A binder for this site on a capsid protein from Riboviria sp. faces a mixed chemical problem. A short helix presents valine and leucine, and a nearby loop adds tryptophan and proline, but these nonpolar groups lie among acidic and basic side chains that need either water or a polar partner. The candidate is a 63-residue minibinder. All structures and effects on binding described here come from structure prediction, so they are presumably sensible estimates, but none has been measured.

Target sequence: MRVLSAQLNPMKMARNRNRGGFAQGMGAGGGGNIRTVTVPLPLDGDIEGGASTSVALSKATCEPLKSVLAGAAEWRVTQARVEYQTYNPAAVGLVEFAVTPDDWPDLGKAIVLNGGIQCTASTARRSTPVRGGFAPDWKSLGDEGLKVHYLVKGAESGAKVGQFVVHTTIQTRGIGA

Starting binder sequence: QYEFENIQDVKDVLRNEGGFSEEEINAFVRYLREEKGVKDFDVDSELVMRYGREFFREWLKRQ

The predicted pose of the binder on its target:
Amino acid sequence: MRVLSAQLNPMKMARNRNRGGFAQGMGAGGGGNIRTVTVPLPLDGDIEGGASTSVALSKATCEPLKSVLAGAAEWRVTQARVEYQTYNPAAVGLVEFAVTPDDWPDLGKAIVLNGGIQCTASTARRSTPVRGGFAPDWKSLGDEGLKVHYLVKGAESGAKVGQFVVHTTIQTRGIGA
Amino acid sequence: QYEFENIQDVKDVLRNEGGFSEEEINAFVRYLREEKGVKDFDVDSELVMRYGREFFREWLKRQ
Repeated sequence: MRVLSAQLNPMKMARNRNRGGFAQGMGAGGGGNIRTVTVPLPLDGDIEGGASTSVALSKATCEPLKSVLAGAAEWRVTQARVEYQTYNPAAVGLVEFAVTPDDWPDLGKAIVLNGGIQCTASTARRSTPVRGGFAPDWKSLGDEGLKVHYLVKGAESGAKVGQFVVHTTIQTRGIGA
Repeated sequence: QYEFENIQDVKDVLRNEGGFSEEEINAFVRYLREEKGVKDFDVDSELVMRYGREFFREWLKRQ
């Protein structure tokens, strides 16, 4: 699952493969070379007025991620930054959000402890990086890579105000089905 | 994101912005004081938030 393209900065990708987690092994499910890409990944679903919820990044919530992971055996996220993008520069309301490497069952606590930020729903673009670090463990391709937690205040319930794009550095290894 | 000058600021943010209970806040302040040696003043905001993520991740899993 060679996920490399010209737009993914081949020099940067090649350097990562040669320097970092040079795993030395080649084989299914195991030790093959580590491949690294950084890509913008739009999360499924519009951000709506009255929302108070979390969305995971996975193949189920992000179609482009399927292509990024194709052919690999395992994956993990090493860096991420979630970006809110308005649909409407006249939108009413406030969006509060954060991204975490793992699950947090309480939304308000997740946002406060993980560098959550607030912006108006009309904000063209605003982003915040993941706080803390991702666990080094490799995951199955069906697993969730991170979660975005958010709530929307002051917008009409159900009004579609914007979307999240997660700028994600992903590593893959091995050769799967 | 948050800037704290002292432990009272930390408590206020957790209570007012995060909705943490007094039990949770007291447990965390005790952890900061007794396990991490954090003083009441001249608080390192980034460090305290890192400790908060570590402490509450374990606390919330037990819920």

In the starting model, binder residues F20, M49, R53 and F56 gather around target L113, while binder E24 and R57 form salt bridges with target K109 and D102, respectively. Each mutant is made from the best design so far and compared with it. All substitutions are in the binder, and residues numbered 96 or higher belong to the target.

## Mutant 1: E17→D

E17, in the binder's first helix, only grazes target G108 and V112. With E17→D, the design is expected to be a much weaker binder, and no reliable complex is predicted. Aspartate keeps the charge but is shorter and less favorable in helices, so the binder's own structure may suffer. The faint original contacts do not explain so large an effect.

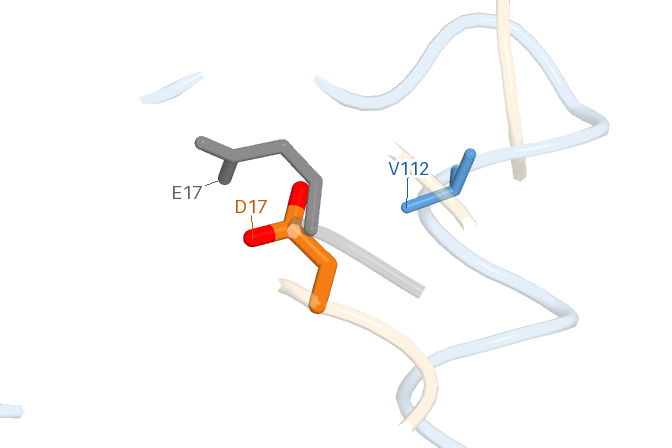
E17→D overlaid on the earlier design's pose near target V112, with the old side chain gray, the new one orange and target residues blue. Throughout, dashed lines are the polar contacts of just the one model drawn; some don't hold up in repeat predictions, and the text doesn't count them.

## Mutant 2: Q1→Y + E17→H + F20→Q + G52→Y

Q1 hydrogen-bonds to the backbone of target G116, and loop residue F20 rests against K109 and L113. E17 brushes G108 and V112, as G52 in helix 3 does L113. This mutant is expected to bind far more weakly. It has no well-defined placement, perhaps because glutamine removes nonpolar cover from L113 or because tyrosine crowds the space beside position 52.

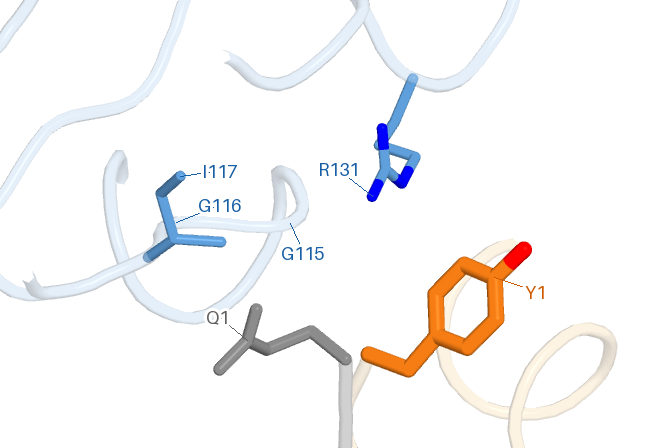
Q1→Y overlaid on the earlier pose, with target G115, G116, I117 and R131.

## Mutant 3: M49→I + F56→D + R57→G

Along helix 3, M49 contacts target V112 and L113, F56 contacts W104 and L113, and R57 lies against W104 while pairing with D102. A much weaker binder is expected, with no dependable pose. Aspartate would put a charge against nonpolar surface, and glycine both gives up a salt bridge and tends to loosen a helix. Either could contribute.

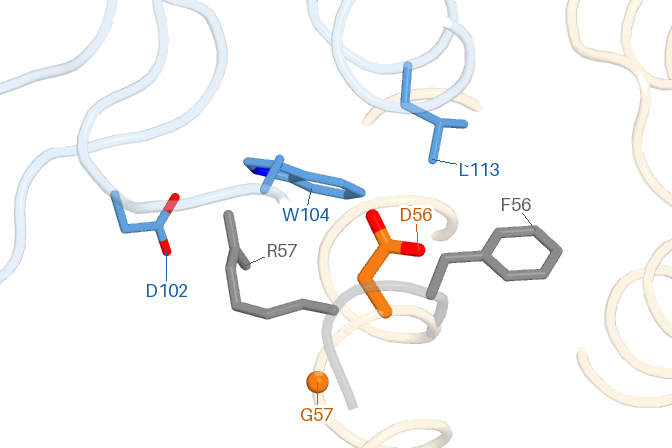
F56→D + R57→G overlaid on the earlier pose, with target D102, W104 and L113.

## Mutant 4: Y2→E + F20→W + M49→Q

All three original residues face the target helix: Y2 meets V112, F20 meets K109 and L113, and M49 meets V112 and L113. The combination is expected to be a far weaker binder, and its position on the target is unresolved. Glutamate and glutamine probably suit this nonpolar patch poorly, and the effect of the larger ring at position 20 cannot be separated from theirs.

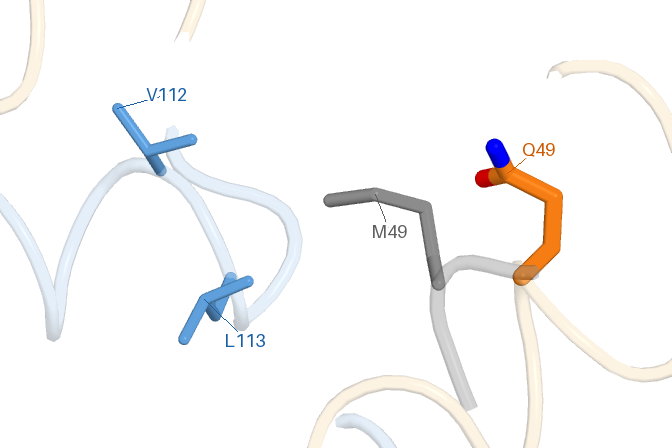
M49→Q overlaid on the earlier pose, with target V112 and L113.

## Mutant 5: E17→D + E24→Y + R53→E

E17 sits at the edge of target G108 and V112, and E24 in helix 2 pairs with K109. R53 hydrogen-bonds to the L113 backbone and lies along L113, N114 and R131. Predicted binding is much weaker, and no convincing complex emerges. Tyrosine cannot keep the salt bridge, and glutamate lacks arginine's reach and hydrogen-bond donors, although E17→D was already damaging alone.

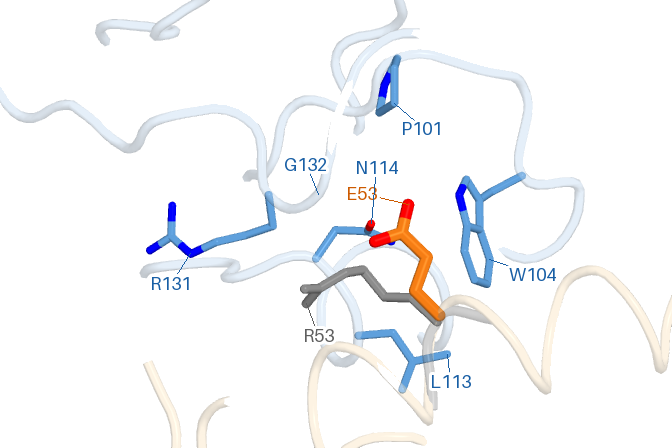
R53→E overlaid on the earlier pose, with target residues including W104, L113, N114 and R131.

## Mutant 6: F20→E + G52→V + R53→Y + R57→V

F20, R53 and, marginally, G52 contact target L113, while R57 engages D102 and W104. These substitutions are expected to make a far weaker binder, for which the binding mode is uncertain. Plausible causes include a carboxylate beside L113 and the loss of the polar interactions made by both arginines.

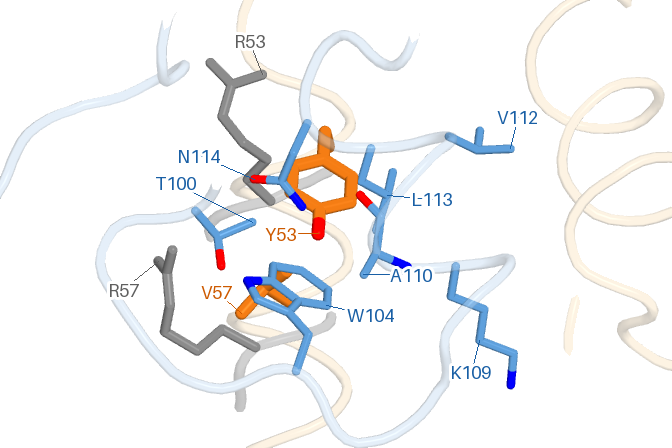
R53→Y + R57→V overlaid on the earlier pose, with target residues including W104, L113 and N114.

## Mutant 7: L14→I + E24→A + L60→F

L14 in helix 1 lightly contacts target V112 and L113, E24 pairs with K109, and L60 in helix 3 sits against W104 and P105. The result is expected to be a much weaker binder, and it cannot be placed reliably. Alanine removes the charge partner of K109, and β-branched isoleucine may disturb helix 1. The part played by F60 cannot be read from this combination.

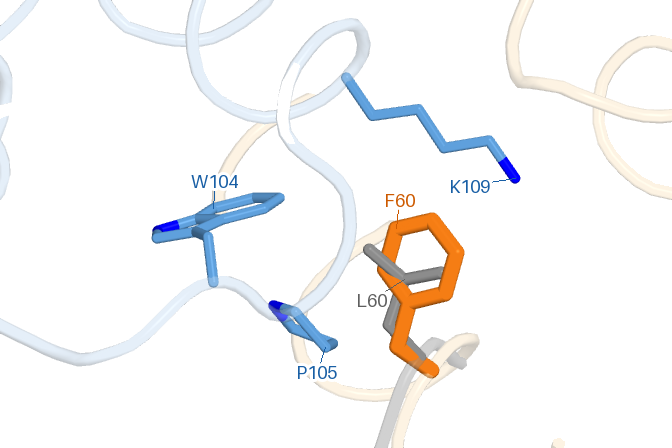
L60→F overlaid on the earlier pose, with target W104, P105 and K109.

## Mutant 8: Y2→S + L14→F + R53→G + R57→M

Y2 leans on target V112, and L14 just reaches V112 and L113. R53 bonds to the L113 backbone, and R57 pairs with D102. Binding is expected to be far weaker, with no trustworthy pose. Serine and glycine strip away contact surface, methionine cannot form a salt bridge, and phenylalanine may overfill position 14.

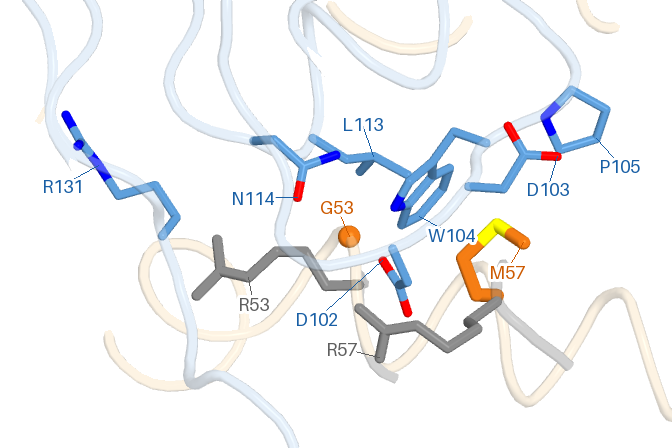
R53→G + R57→M overlaid on the earlier pose, with target residues including D102, W104, L113 and R131.

## Mutant 9: Y2→I + F20→I + E24→Y

The rings of Y2 and F20 cover target V112 and L113, respectively, and both F20 and E24 engage K109. Here a much weaker binder is expected, and the prediction settles on no clear arrangement. Isoleucine is nonpolar but may not reproduce the reach of an aromatic ring. The missing acid at position 24 is another possible cause.

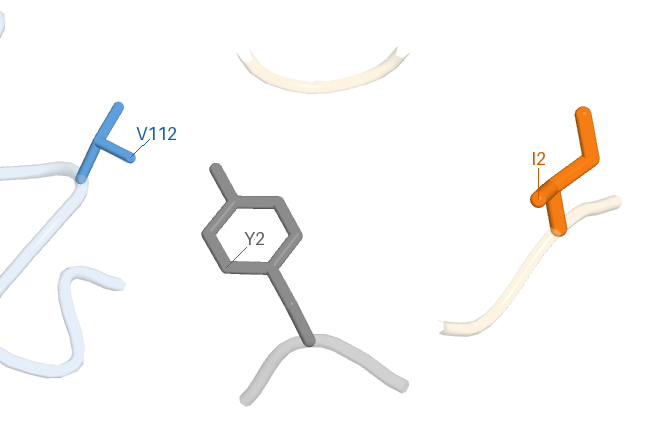
Y2→I overlaid on the earlier pose, with target V112.

## Mutant 10: L14→M

In the starting design, which is still the best design so far, L14 makes only glancing contact with target V112 and L113. L14→M is expected to give a stronger binder and is carried forward.

M14 itself merely brushes L113, but the binder shifts on the target. Y2 gains a hydrogen bond to target E96 and settles against G116, with which it forms a backbone-to-backbone hydrogen bond. Meanwhile M49 leaves V112, and R53 loses both its packing and its hydrogen bond with L113. The benefit is probably indirect, with flexible methionine allowing this particular sequence to seat differently.

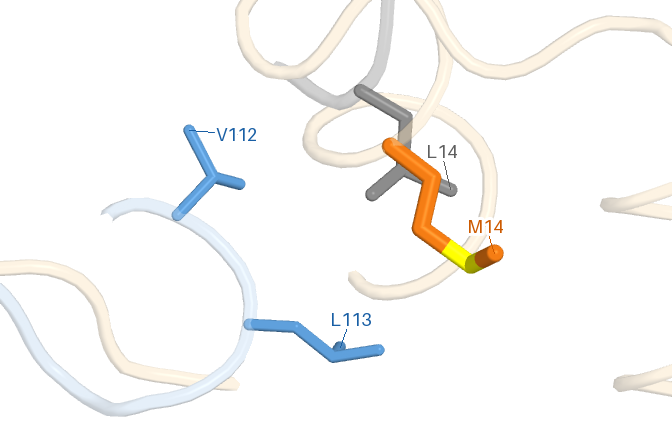
L14→M with target V112 and L113.

## Mutant 11: L60→I

In the best design so far, L60 rests on target P105. Exchanging it for its isomer is expected to produce a much weaker binder. I60 still contacts P105, while binder F4, far away in sequence, loses its contact with L113. Branching close to the backbone may alter how helix 3 sits, but the local contacts do not account for the size of the change.

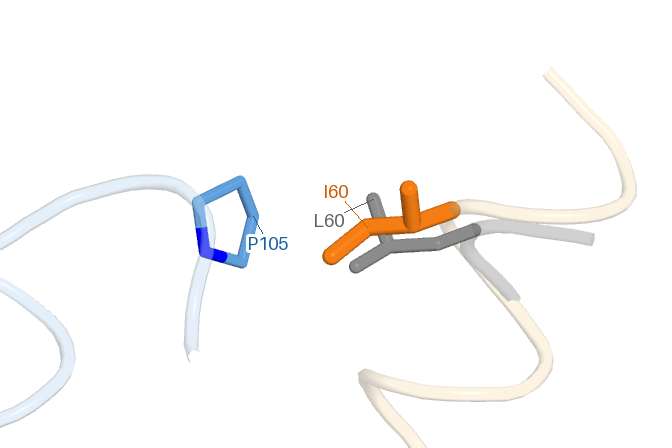
L60→I with target P105.

## Mutant 12: Q1→A + E3→R + F56→M

In the N-terminal loop, Q1 touches target I117 and E3 forms a salt bridge with R131. F56 spans W104 and L113. The mutant is expected to be a weaker binder and is set aside.

A1 now touches G115, R3 has no persistent partner, and M56 reaches W104 but not L113. Binder V13 gains contact with V112, but Y2 releases G116 and F4 leaves L113. Charge reversal near R131 and thinner coverage of L113 are both plausible causes.

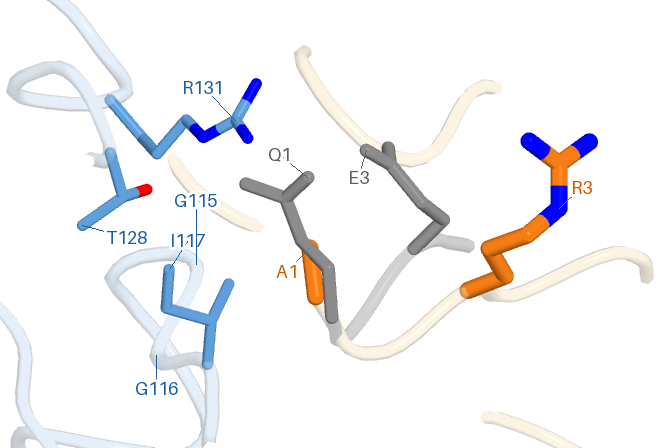
Q1→A + E3→R with target G115, G116, I117, T128 and R131.

## Mutant 13: F20→Y + E46→D + L60→F

F20 lies against target K109 and L113, and L60 against P105. E46 in helix 3 contacts R131, forms a salt bridge with it and hydrogen-bonds to the G132 backbone. A stronger binder is expected, and this becomes the best design so far.

Y20 keeps the ring contacts and adds hydrogen bonds to W104 and the K109 backbone. D46 holds R131 but loses G132, and F60 covers W104 as well as P105. Elsewhere, Y2 trades its E96 and G116 interactions for a bond from its backbone to R131, V13 meets V112, and R53 regains its bond to the L113 backbone. The broader surface of F60 and the hydroxyl of Y20 could each help, but neither is tested alone.

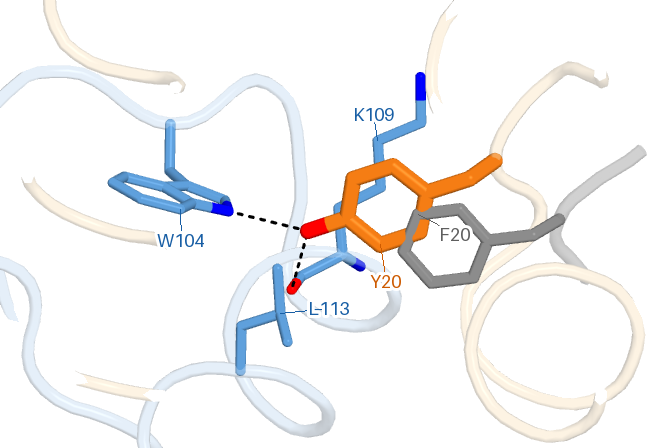
F20→Y with target W104, K109 and L113.

## Mutant 14: E5→R + M14→L + Y20→F + D46→E

Loop residue E5 has no lasting target contact, and M14 skims V112 and L113. Y20 hydrogen-bonds to W104 and the K109 backbone, and D46 pairs with R131. Three of the substitutions restore starting residues. The mutant is expected to be a stronger binder, and all four are kept.

The pose moves again. Neither R5 nor E46 engages the target steadily, L14 remains marginal, and F20 covers K109 and L113 without the hydrogen bonds. Y2 returns from R131 to E96, and R53 gains packing against L113 and R131, while E3 loses its salt bridge and V13 leaves V112. These contacts offer no clear explanation, though R5 might act through overall charge or loop conformation. M14, Y20 and D46 are evidently dispensable in this background.

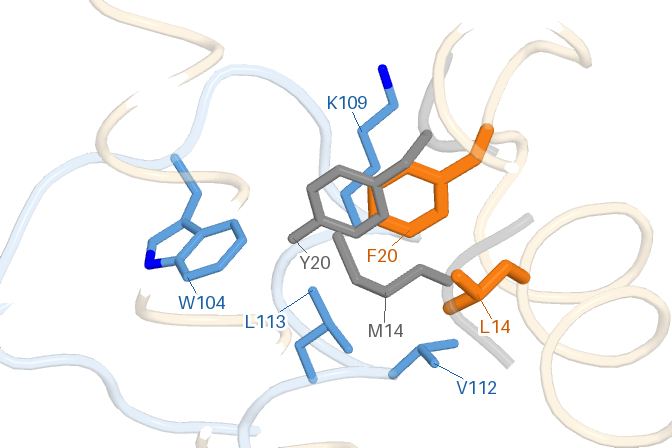
Y20→F + M14→L with target W104, K109, V112 and L113.

## Mutant 15: E24→N

E24 forms a salt bridge with target K109. With the neutral amide in its place, the design is expected to be a weaker binder. N24 hardly reaches K109. The backbone of binder G19 picks up a hydrogen bond to that lysine and F56 gains contact with W104, but Y2 loses its bond to E96 and R53 leaves W104. This single substitution suggests that the charge and length of glutamate are worth more than the replacement contacts.

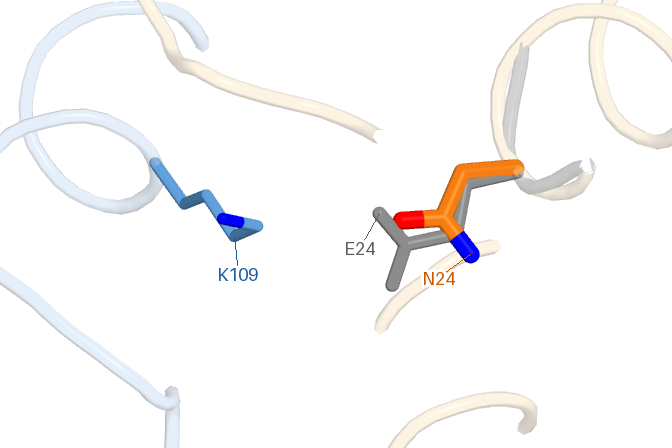
E24→N with target K109, the old binder overlaid on the new pose.

## Mutant 16: Y2→E + G18→R + F20→K + R57→H

Y2 bonds to target E96 and touches V112, and G18 in helix 1 shares a backbone hydrogen bond with K109. F20 covers K109 and L113, and R57 engages D102 and W104. Much weaker binding is expected, and no credible pose remains. Repulsion is a likely contributor, since the substitutions would bring an acid toward E96 and basic groups toward K109.

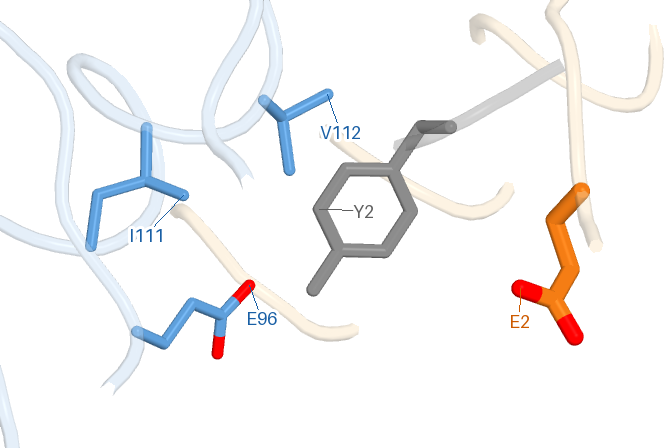
Y2→E overlaid on the earlier pose, with target E96, I111 and V112.

## Mutant 17: E17→R + V48→D + F56→Y + R57→L

E17 grazes target G108 and V112. In helix 3, V48 borders L113, F56 rests on it, and R57 pairs with D102 alongside W104. This design is expected to be a far weaker binder, with no reliable placement. A charge at position 48 near nonpolar surface and the loss of the D102 salt bridge may both contribute.

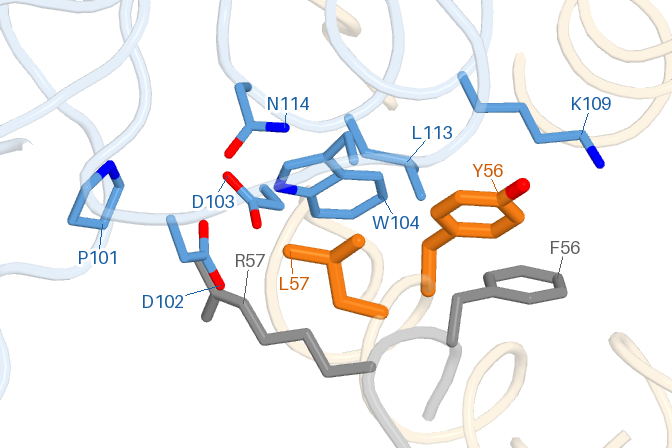
R57→L + F56→Y overlaid on the earlier pose, with target residues including D102, W104 and L113.

## The resulting design and the site's preferences

The best design overall is mutant 14: QYEFRNIQDVKDVLRNEGGFSEEEINAFVRYLREEKGVKDFDVDSELVMRYGREFFREWFKRQ

Its interface is predicted with confidence, and it is expected to be a much stronger binder than the starting design, from which it differs only by E5→R + L60→F. F60 contacts target W104, P105 and K109, whereas R5 has no steady partner on the target. Neither substitution is tested alone, so their shares of the gain are unknown.

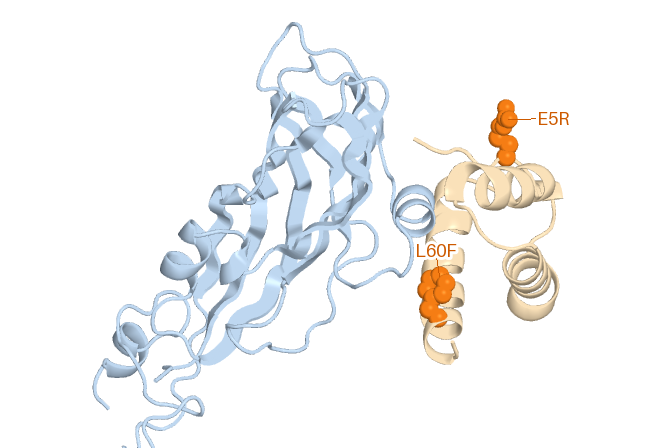
The final complex, with the target pale blue, the binder pale orange and side chains that differ from the start shown as orange spheres.

The predictions favor a nonpolar enclosure for target L113, made by binder F20, M49 and F56 together with the long side chain of R53, which also bonds to the L113 backbone. Tyrosine is accommodated at position 20 as well. At position 60, phenylalanine suits the W104 and P105 surface in the best designs, whereas isoleucine fares much worse than leucine. Around this center, the favored design pairs E24 with target K109 and R57 with target D102. Its Y2 both covers V112 and hydrogen-bonds to E96, and its G18 meets the K109 backbone.

The predictions disfavor shortening E17 to aspartate or replacing E24 with asparagine. Less directly, because the evidence comes from combined substitutions, they argue against polar or charged replacements for the nonpolar residues around V112 and L113, removal of R53 or R57, and like charges facing E96, K109 or R131. They also favor care at positions 14 and 17, where side chains that scarcely meet the target can still change predicted binding.